# Substitutions in a nanobody against an alphaproteobacterial helix-turn-helix protein

The nanobody covers a compact surface on a helix-turn-helix protein from Alphaproteobacteria, formed by a short loop, the helical residues on either side of it, and part of a helix further along the chain. All structures and binding outcomes described here are predicted from computed complexes, not measured.

Target sequence: MTPEQCRAGRALVDWSRERLADASKVSHRTIVDFERGARAPRAGTLEALRHALEDLGVVFLASGEVKDGGPGVRLKKEG

Starting nanobody: QVQLVESGGGLVQPGRSLRLSCAASGYSLSLGSNAWYRQAPGKQRELVASISRLDLTWYADSVKGRFTISRDNGKNTVYLQMNSLKPEDTAVYYCNVDVHNYWGQGTQVTVSS

Modelled complex:
Amino acid sequence: MTPEQCRAGRALVDWSRERLADASKVSHRTIVDFERGARAPRAGTLEALRHALEDLGVVFLASGEVKDGGPGVRLKKEG
Amino acid sequence: QVQLVESGGGLVQPGRSLRLSCAASGYSLSLGSNAWYRQAPGKQRELVASISRLDLTWYADSVKGRFTISRDNGKNTVYLQMNSLKPEDTAVYYCNVDVHNYWGQGTQVTVSS
């Protein structure tokens, strides 16, 4: 999960960083720093954020990955 | 002027049910993400349940299968149906609207023999 994917996932479910912090039990400061690209979080922290969004129904895609799902957006593959 | 008013709290025995209501005025609940938080004495406030604009729901592990969040846009009201109540559910329950950070005054729920 990239910082951009985290912001997009929150937008799909209309969650603030504060709401994600409350749901994931990751601090608000950690989420801010991660989403700004200021710091890479520990693997366990990243998993907690991803799990909270996936539990609500967000589907994360790797580059070129195809999964069935609802409405979403993705980057085209140009380098 | 935005107001969120919680109601439906009370004193109940373990195993019973309560339905909390949060009526909004000055803001349409259909425009945002709504949630219930709770705060027990001496503890930090915790997220209990959330409902998105698209009716996607989230629940804390401690309440999954027992609590149900719902919204009636026609009544501009959000609900929390609380079944199989436990003493651990004793808290002040708050209604919240995300993004705008609107909060109600809270309603007391006490689960005791």

Residues are numbered sequentially along each chain, without an antibody numbering scheme. The target's loop contributes D14, W15 and S16 to the site, and its helices contribute V13, R19, D22, A23, A52, D55 and L56. Each design alters the working design, the best nanobody up to that point.

## G32R

G32R in CDR1 is predicted to be beneficial and enters the working design. The glycine only grazes target D14, whereas arginine forms a salt bridge with it. This charge pair appears to outweigh the loss of two contacts: binder S33's packing against target D14, and binder D98's salt bridge to target R19.

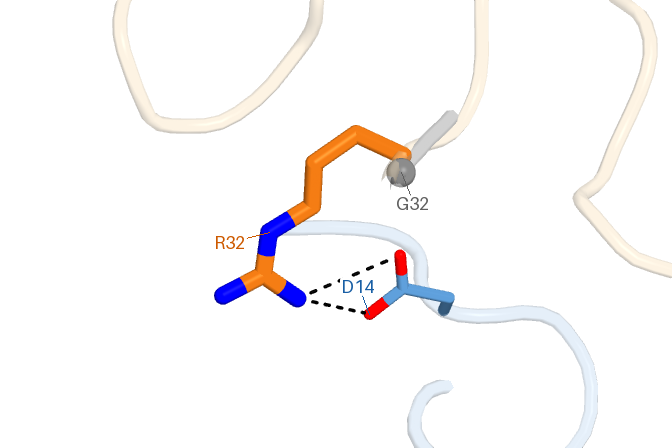
G32R, with the old residue in gray, the new side chain in orange and target D14 in blue. The close-ups each come from a single predicted structure, whose polar contacts are dashed; only those that persist from model to model count as bonds in the text.

## R53Y

With R53Y in CDR2, predicted binding is reduced, so arginine stays. A salt bridge to target D14 gives way to a marginal contact with target L12. The uncharged ring apparently offers little in return for the lost pairing.

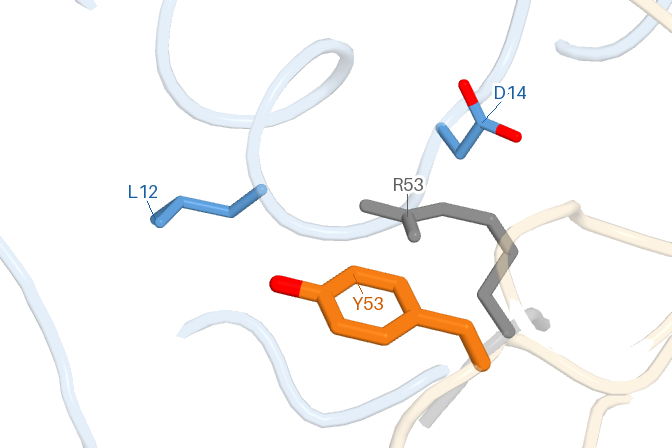
R53Y with target L12 and D14.

## V99K

V99K in CDR3 improves predicted binding and is carried forward. Valine scarcely reaches target S16, while the longer lysine lies against target D14 and S16 and forms a salt bridge with D14. Both reach and positive charge plausibly suit this acidic loop.

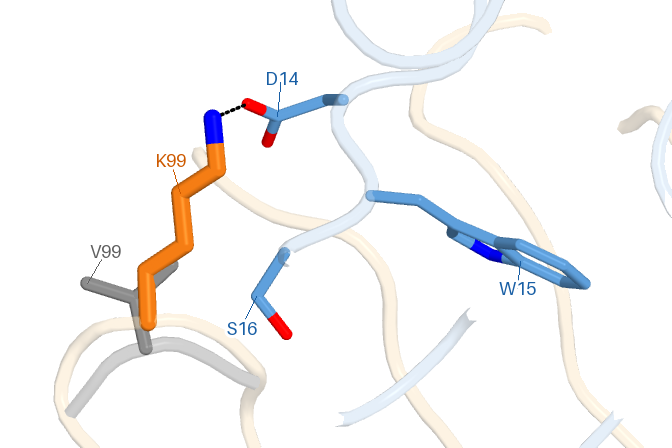
V99K beside target D14, W15 and S16.

## R32V and L56Q

Together, R32V in CDR1 and L56Q in CDR2 are predicted to be strongly deleterious, and neither is kept. Valine gives up the salt bridge to target D14. Binder L56 had rested against target L56, but the polar glutamine only skims that residue and target V13 and G57. Binder K99 also loses its packing with target S16. Either substitution could account for much of the decline.

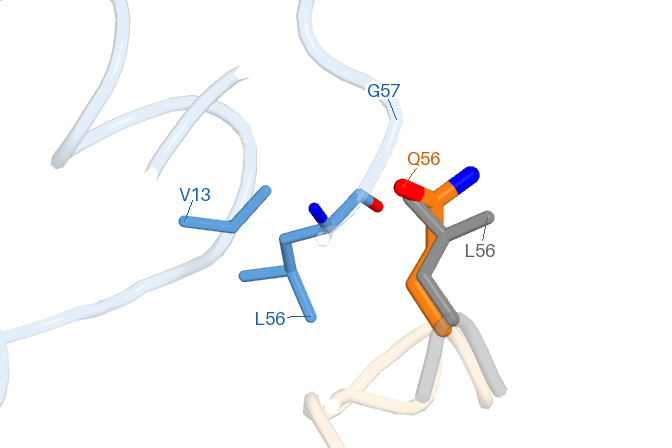
L56Q with target V13, L56 and G57.

## L56F

L56F in CDR2 leaves predicted binding essentially unchanged, and leucine is retained. Both side chains sit against target L56, suggesting that the ring preserves the hydrophobic contact without adding to its value.

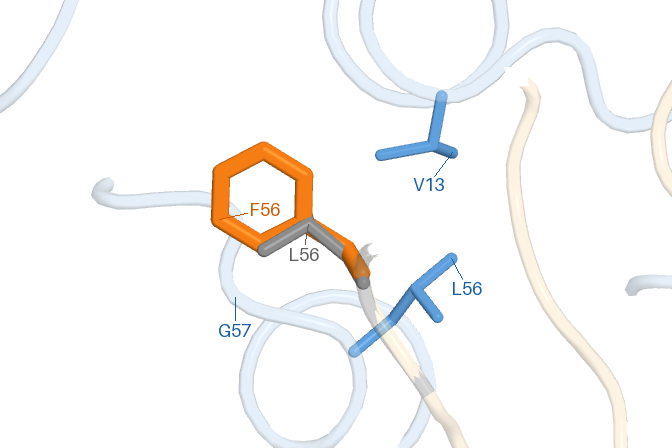
L56F near target V13, L56 and G57.

## S50A

For S50A in CDR2, predicted binding is improved, and alanine joins the working design. Serine hydrogen-bonds to target W15 and R19 and presses against W15, whereas alanine contacts both only lightly. Binder S33 also loses a backbone hydrogen bond to target D14. These losses do not explain the gain, although burying a hydroxyl here may cost more in desolvation than its hydrogen bonds return.

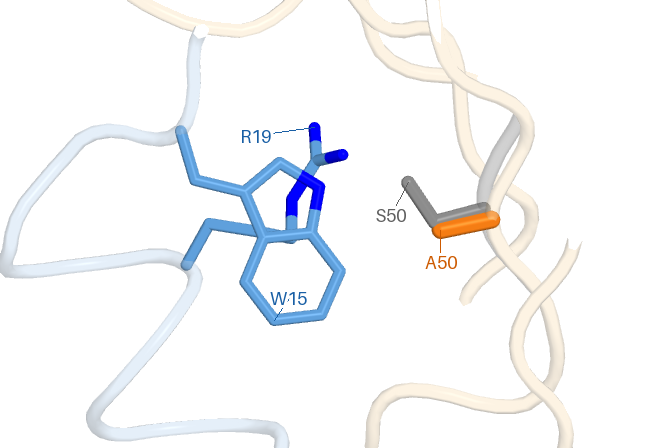
S50A with target W15 and R19.

## A50L and V97A

Combining A50L in CDR2 with V97A in CDR3 greatly reduces predicted binding, and both are discarded. Beforehand, binder A50 brushes target W15 and R19, and binder V97 brushes the same arginine. Afterwards the nanobody cannot be placed reliably, so no new contacts can be assigned. Leucine may crowd the interface, or alanine may weaken the support of CDR3, but the effects are not separated.

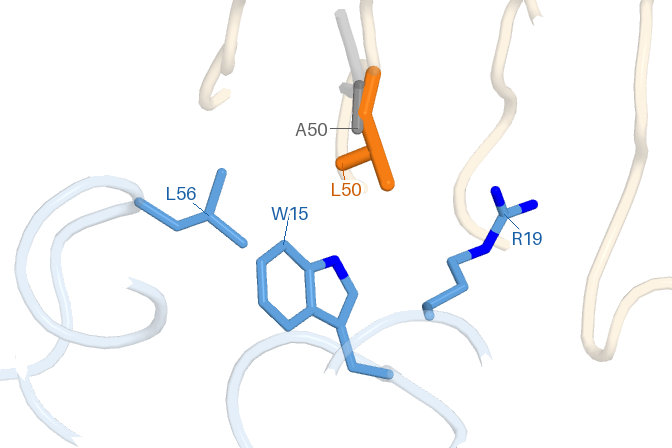
A50L with target W15, R19 and L56.

## A35T and L56W

The pair A35T in CDR1 and L56W in CDR2 is predicted to be highly deleterious and is not adopted. Threonine fits more closely against target R19 than alanine does, and tryptophan extends the contact with target L56 to G57. Other contacts appear too, but binder S33 loses its hydrogen bond to target R19 and binder W58 loses its packing with target L56. Added bulk at either position may disturb neighboring interactions.

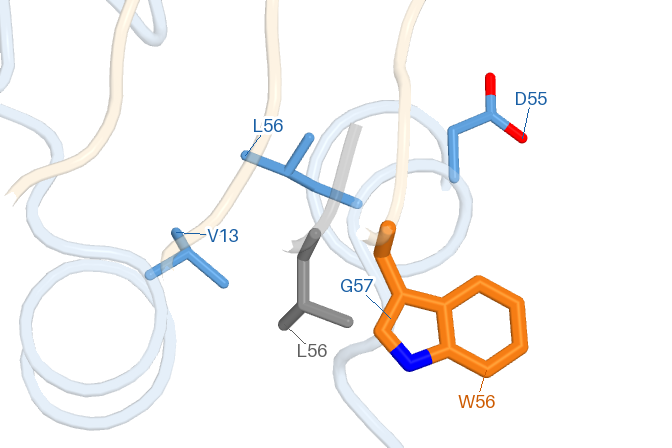
L56W alongside target V13, D55, L56 and G57.

## N34S

N34S in CDR1 is predicted to be about neutral, and asparagine remains. Either residue makes only glancing contact with target R19, so the smaller polar side chain has little to gain or lose.

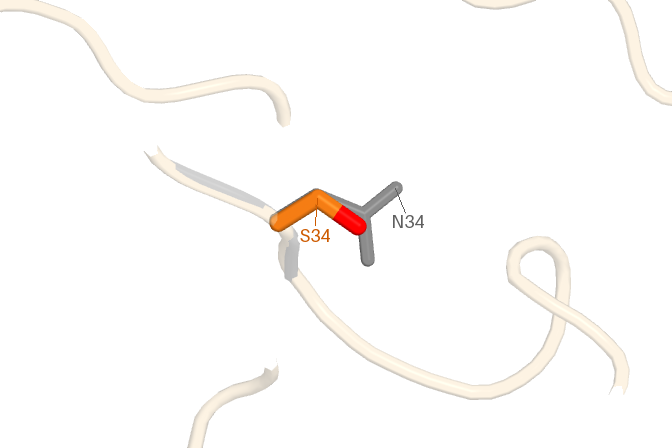
N34S, with no target residue near enough to be drawn.

## D98Y

Introducing D98Y in CDR3 reduces predicted binding, so aspartate is kept. It hydrogen-bonds to the backbone and side chain of target S16 and lies against target S16 and R19. Tyrosine abandons these contacts to rest on target D14, where binder K99 loses its packing. New contacts between binder S33 and target D14 apparently cannot make up for the loss of a compact hydrogen-bond acceptor.

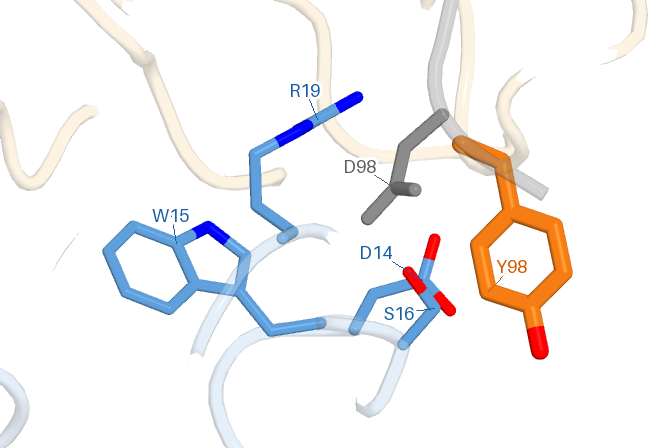
D98Y with target D14, W15, S16 and R19.

## T57V

After T57V in CDR2, predicted binding is effectively unchanged, and the working design keeps threonine. Both residues sit at the limit of contact with target D55 and L56, which suggests that the hydroxyl matters little to this interface.

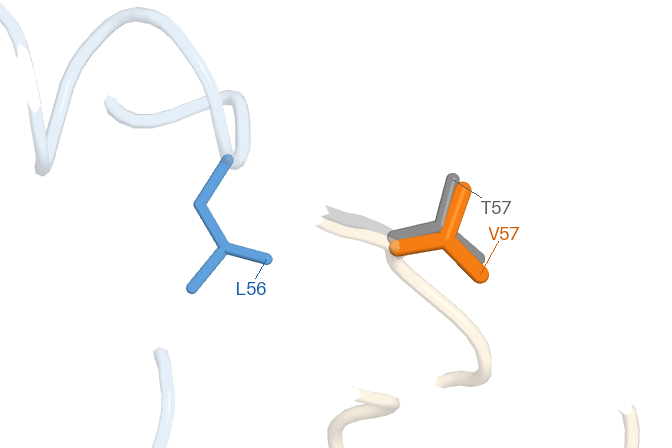
T57V near target L56.

## L56I

L56I in CDR2 is predicted to be strongly deleterious and is dropped. Isoleucine meets target L56 as leucine does, but target D55 loses both its packing with binder W58 and its salt bridge to binder K64. Since phenylalanine is tolerated, the likely problem is shape: branching next to the backbone may shift this edge of the interface.

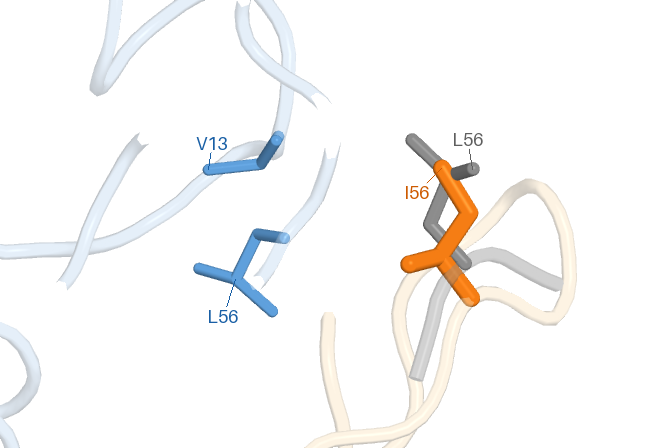
L56I with target V13 and L56.

## D98S

With D98S in CDR3, predicted binding is reduced, and aspartate again stays. Serine hydrogen-bonds to the backbone of target D14 and S16, but lacks aspartate's bond to the S16 side chain and its packing with target S16 and R19. Taken with D98Y, this suggests a specific preference for the carboxylate, perhaps helped by the nearby positive charge of target R19.

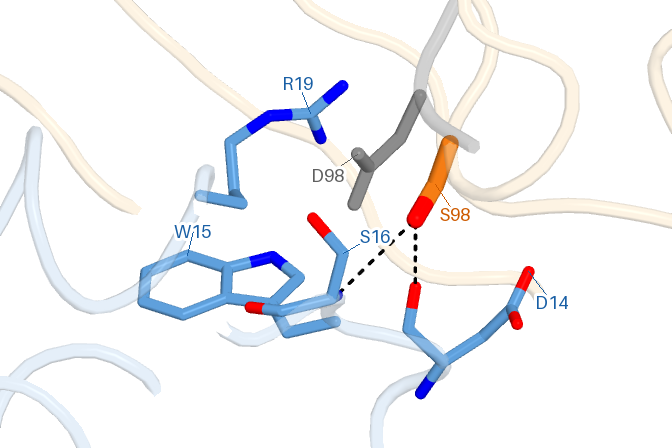
D98S beside target D14, W15, S16 and R19.

## N34Y

N34Y in CDR1 is predicted to be deleterious and is not carried forward. Tyrosine engages target R19 as faintly as asparagine does. Binder S52 gains contact with target V13, but binder S33 loses its hydrogen bond to target R19. Because serine is tolerated at position 34, the large ring may act indirectly by displacing its neighbor.

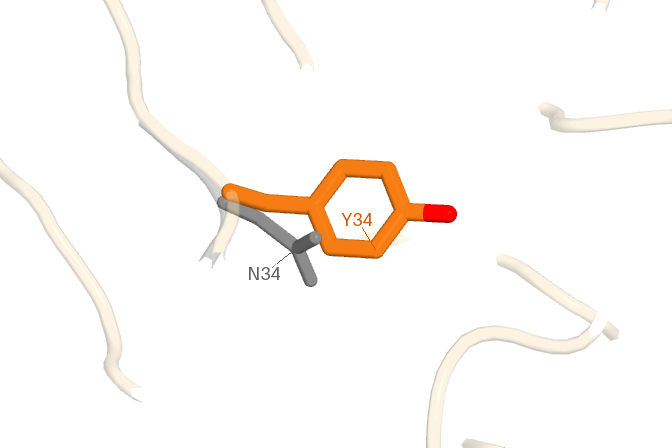
N34Y, with no target residue within drawing range.

## R32K

R32K in CDR1 reduces predicted binding, leaving arginine in place. Lysine preserves the salt bridge to target D14 but not the packing that arginine now also makes there. Charge alone therefore seems insufficient, and the flat guanidinium group may fit the aspartate better.

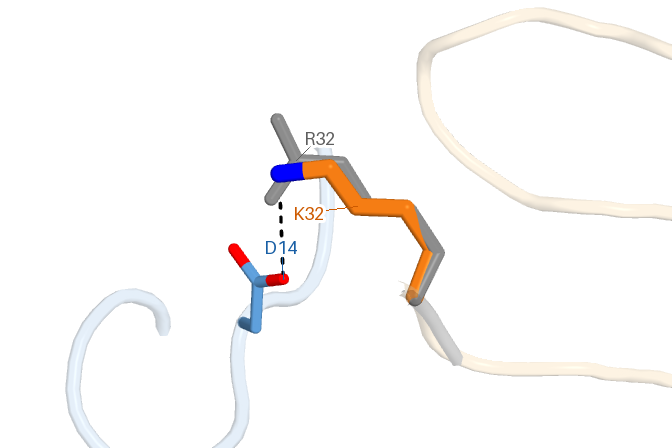
R32K with target D14.

## L31W

The CDR1 substitution L31W is predicted to be deleterious, so leucine is retained. Both side chains make only slight contact with target D14. Binder S33, S52 and K99 gain contacts with target D14, V13 and W15, respectively, so the interface contacts leave the decline unexplained.

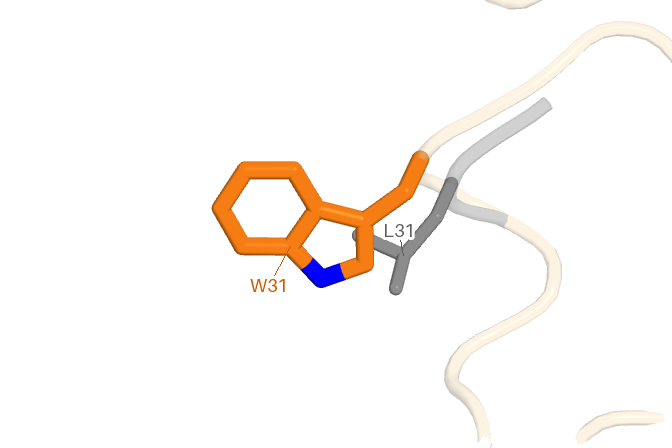
L31W, with no target residue close enough to appear.

## S28T and R53P

When S28T in CDR1 and R53P in CDR2 are combined, predicted binding is improved, and both are kept. Neither serine nor threonine at position 28 contacts the target consistently. By this stage binder R53 lies against target D14 without a salt bridge, and proline preserves that contact, while binder S33 regains its backbone hydrogen bond to the same aspartate. Proline may stiffen CDR2 in a suitable shape, but neither substitution can be credited alone.

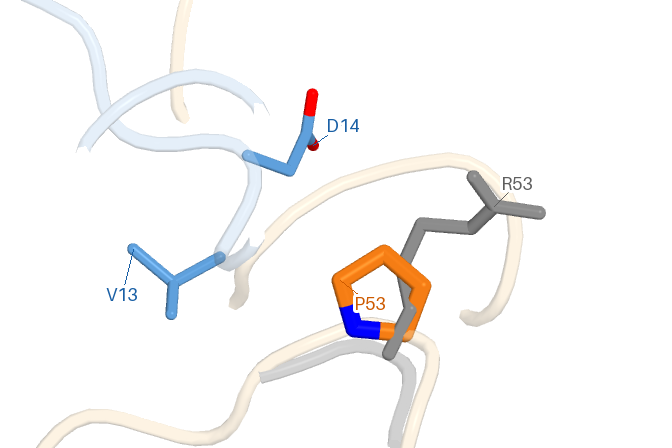
R53P with target V13 and D14.

## The design with S28T, G32R, S50A, R53P and V99K

The best design overall carries these substitutions, and its predicted binding is greatly improved over that of the starting nanobody. Its interface is modeled with confidence.

Final nanobody: QVQLVESGGGLVQPGRSLRLSCAASGYTLSLRSNAWYRQAPGKQRELVAAISPLDLTWYADSVKGRFTISRDNGKNTVYLQMNSLKPEDTAVYYCNVDKHNYWGQGTQVTVSS

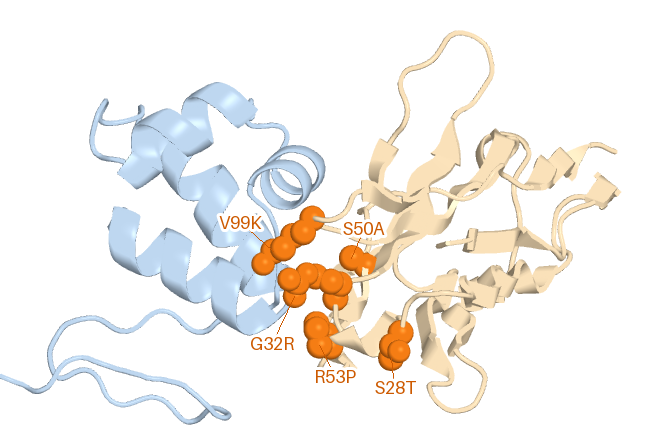
The final complex, with the target in pale blue, the binder in pale orange and side chains that differ from the start as orange spheres.

The predictions favor positive charge around target D14, supplied by arginine at binder position 32, where lysine does less well, and by lysine at 99. They also favor aspartate at binder position 98 for its hydrogen bonds to target S16, and a small nonpolar alanine at 50 against target W15. In the final model, binder S33, Y37 and N96 hydrogen-bond to target R19, and framework residues Y37 and L47 cover target R19 and D22, although these binder positions are never varied.

Opposite target L56, the predictions favor leucine or phenylalanine at binder position 56, with binder W58 and K64 keeping their contacts to target D55. They disfavor isoleucine at 56, tyrosine or serine at 98, and the large aromatic residues tried at 31, 34 and 53. Bulk that adds contacts is no assurance of better predicted binding, particularly when the hydrogen bond from binder S33 to target R19 is lost.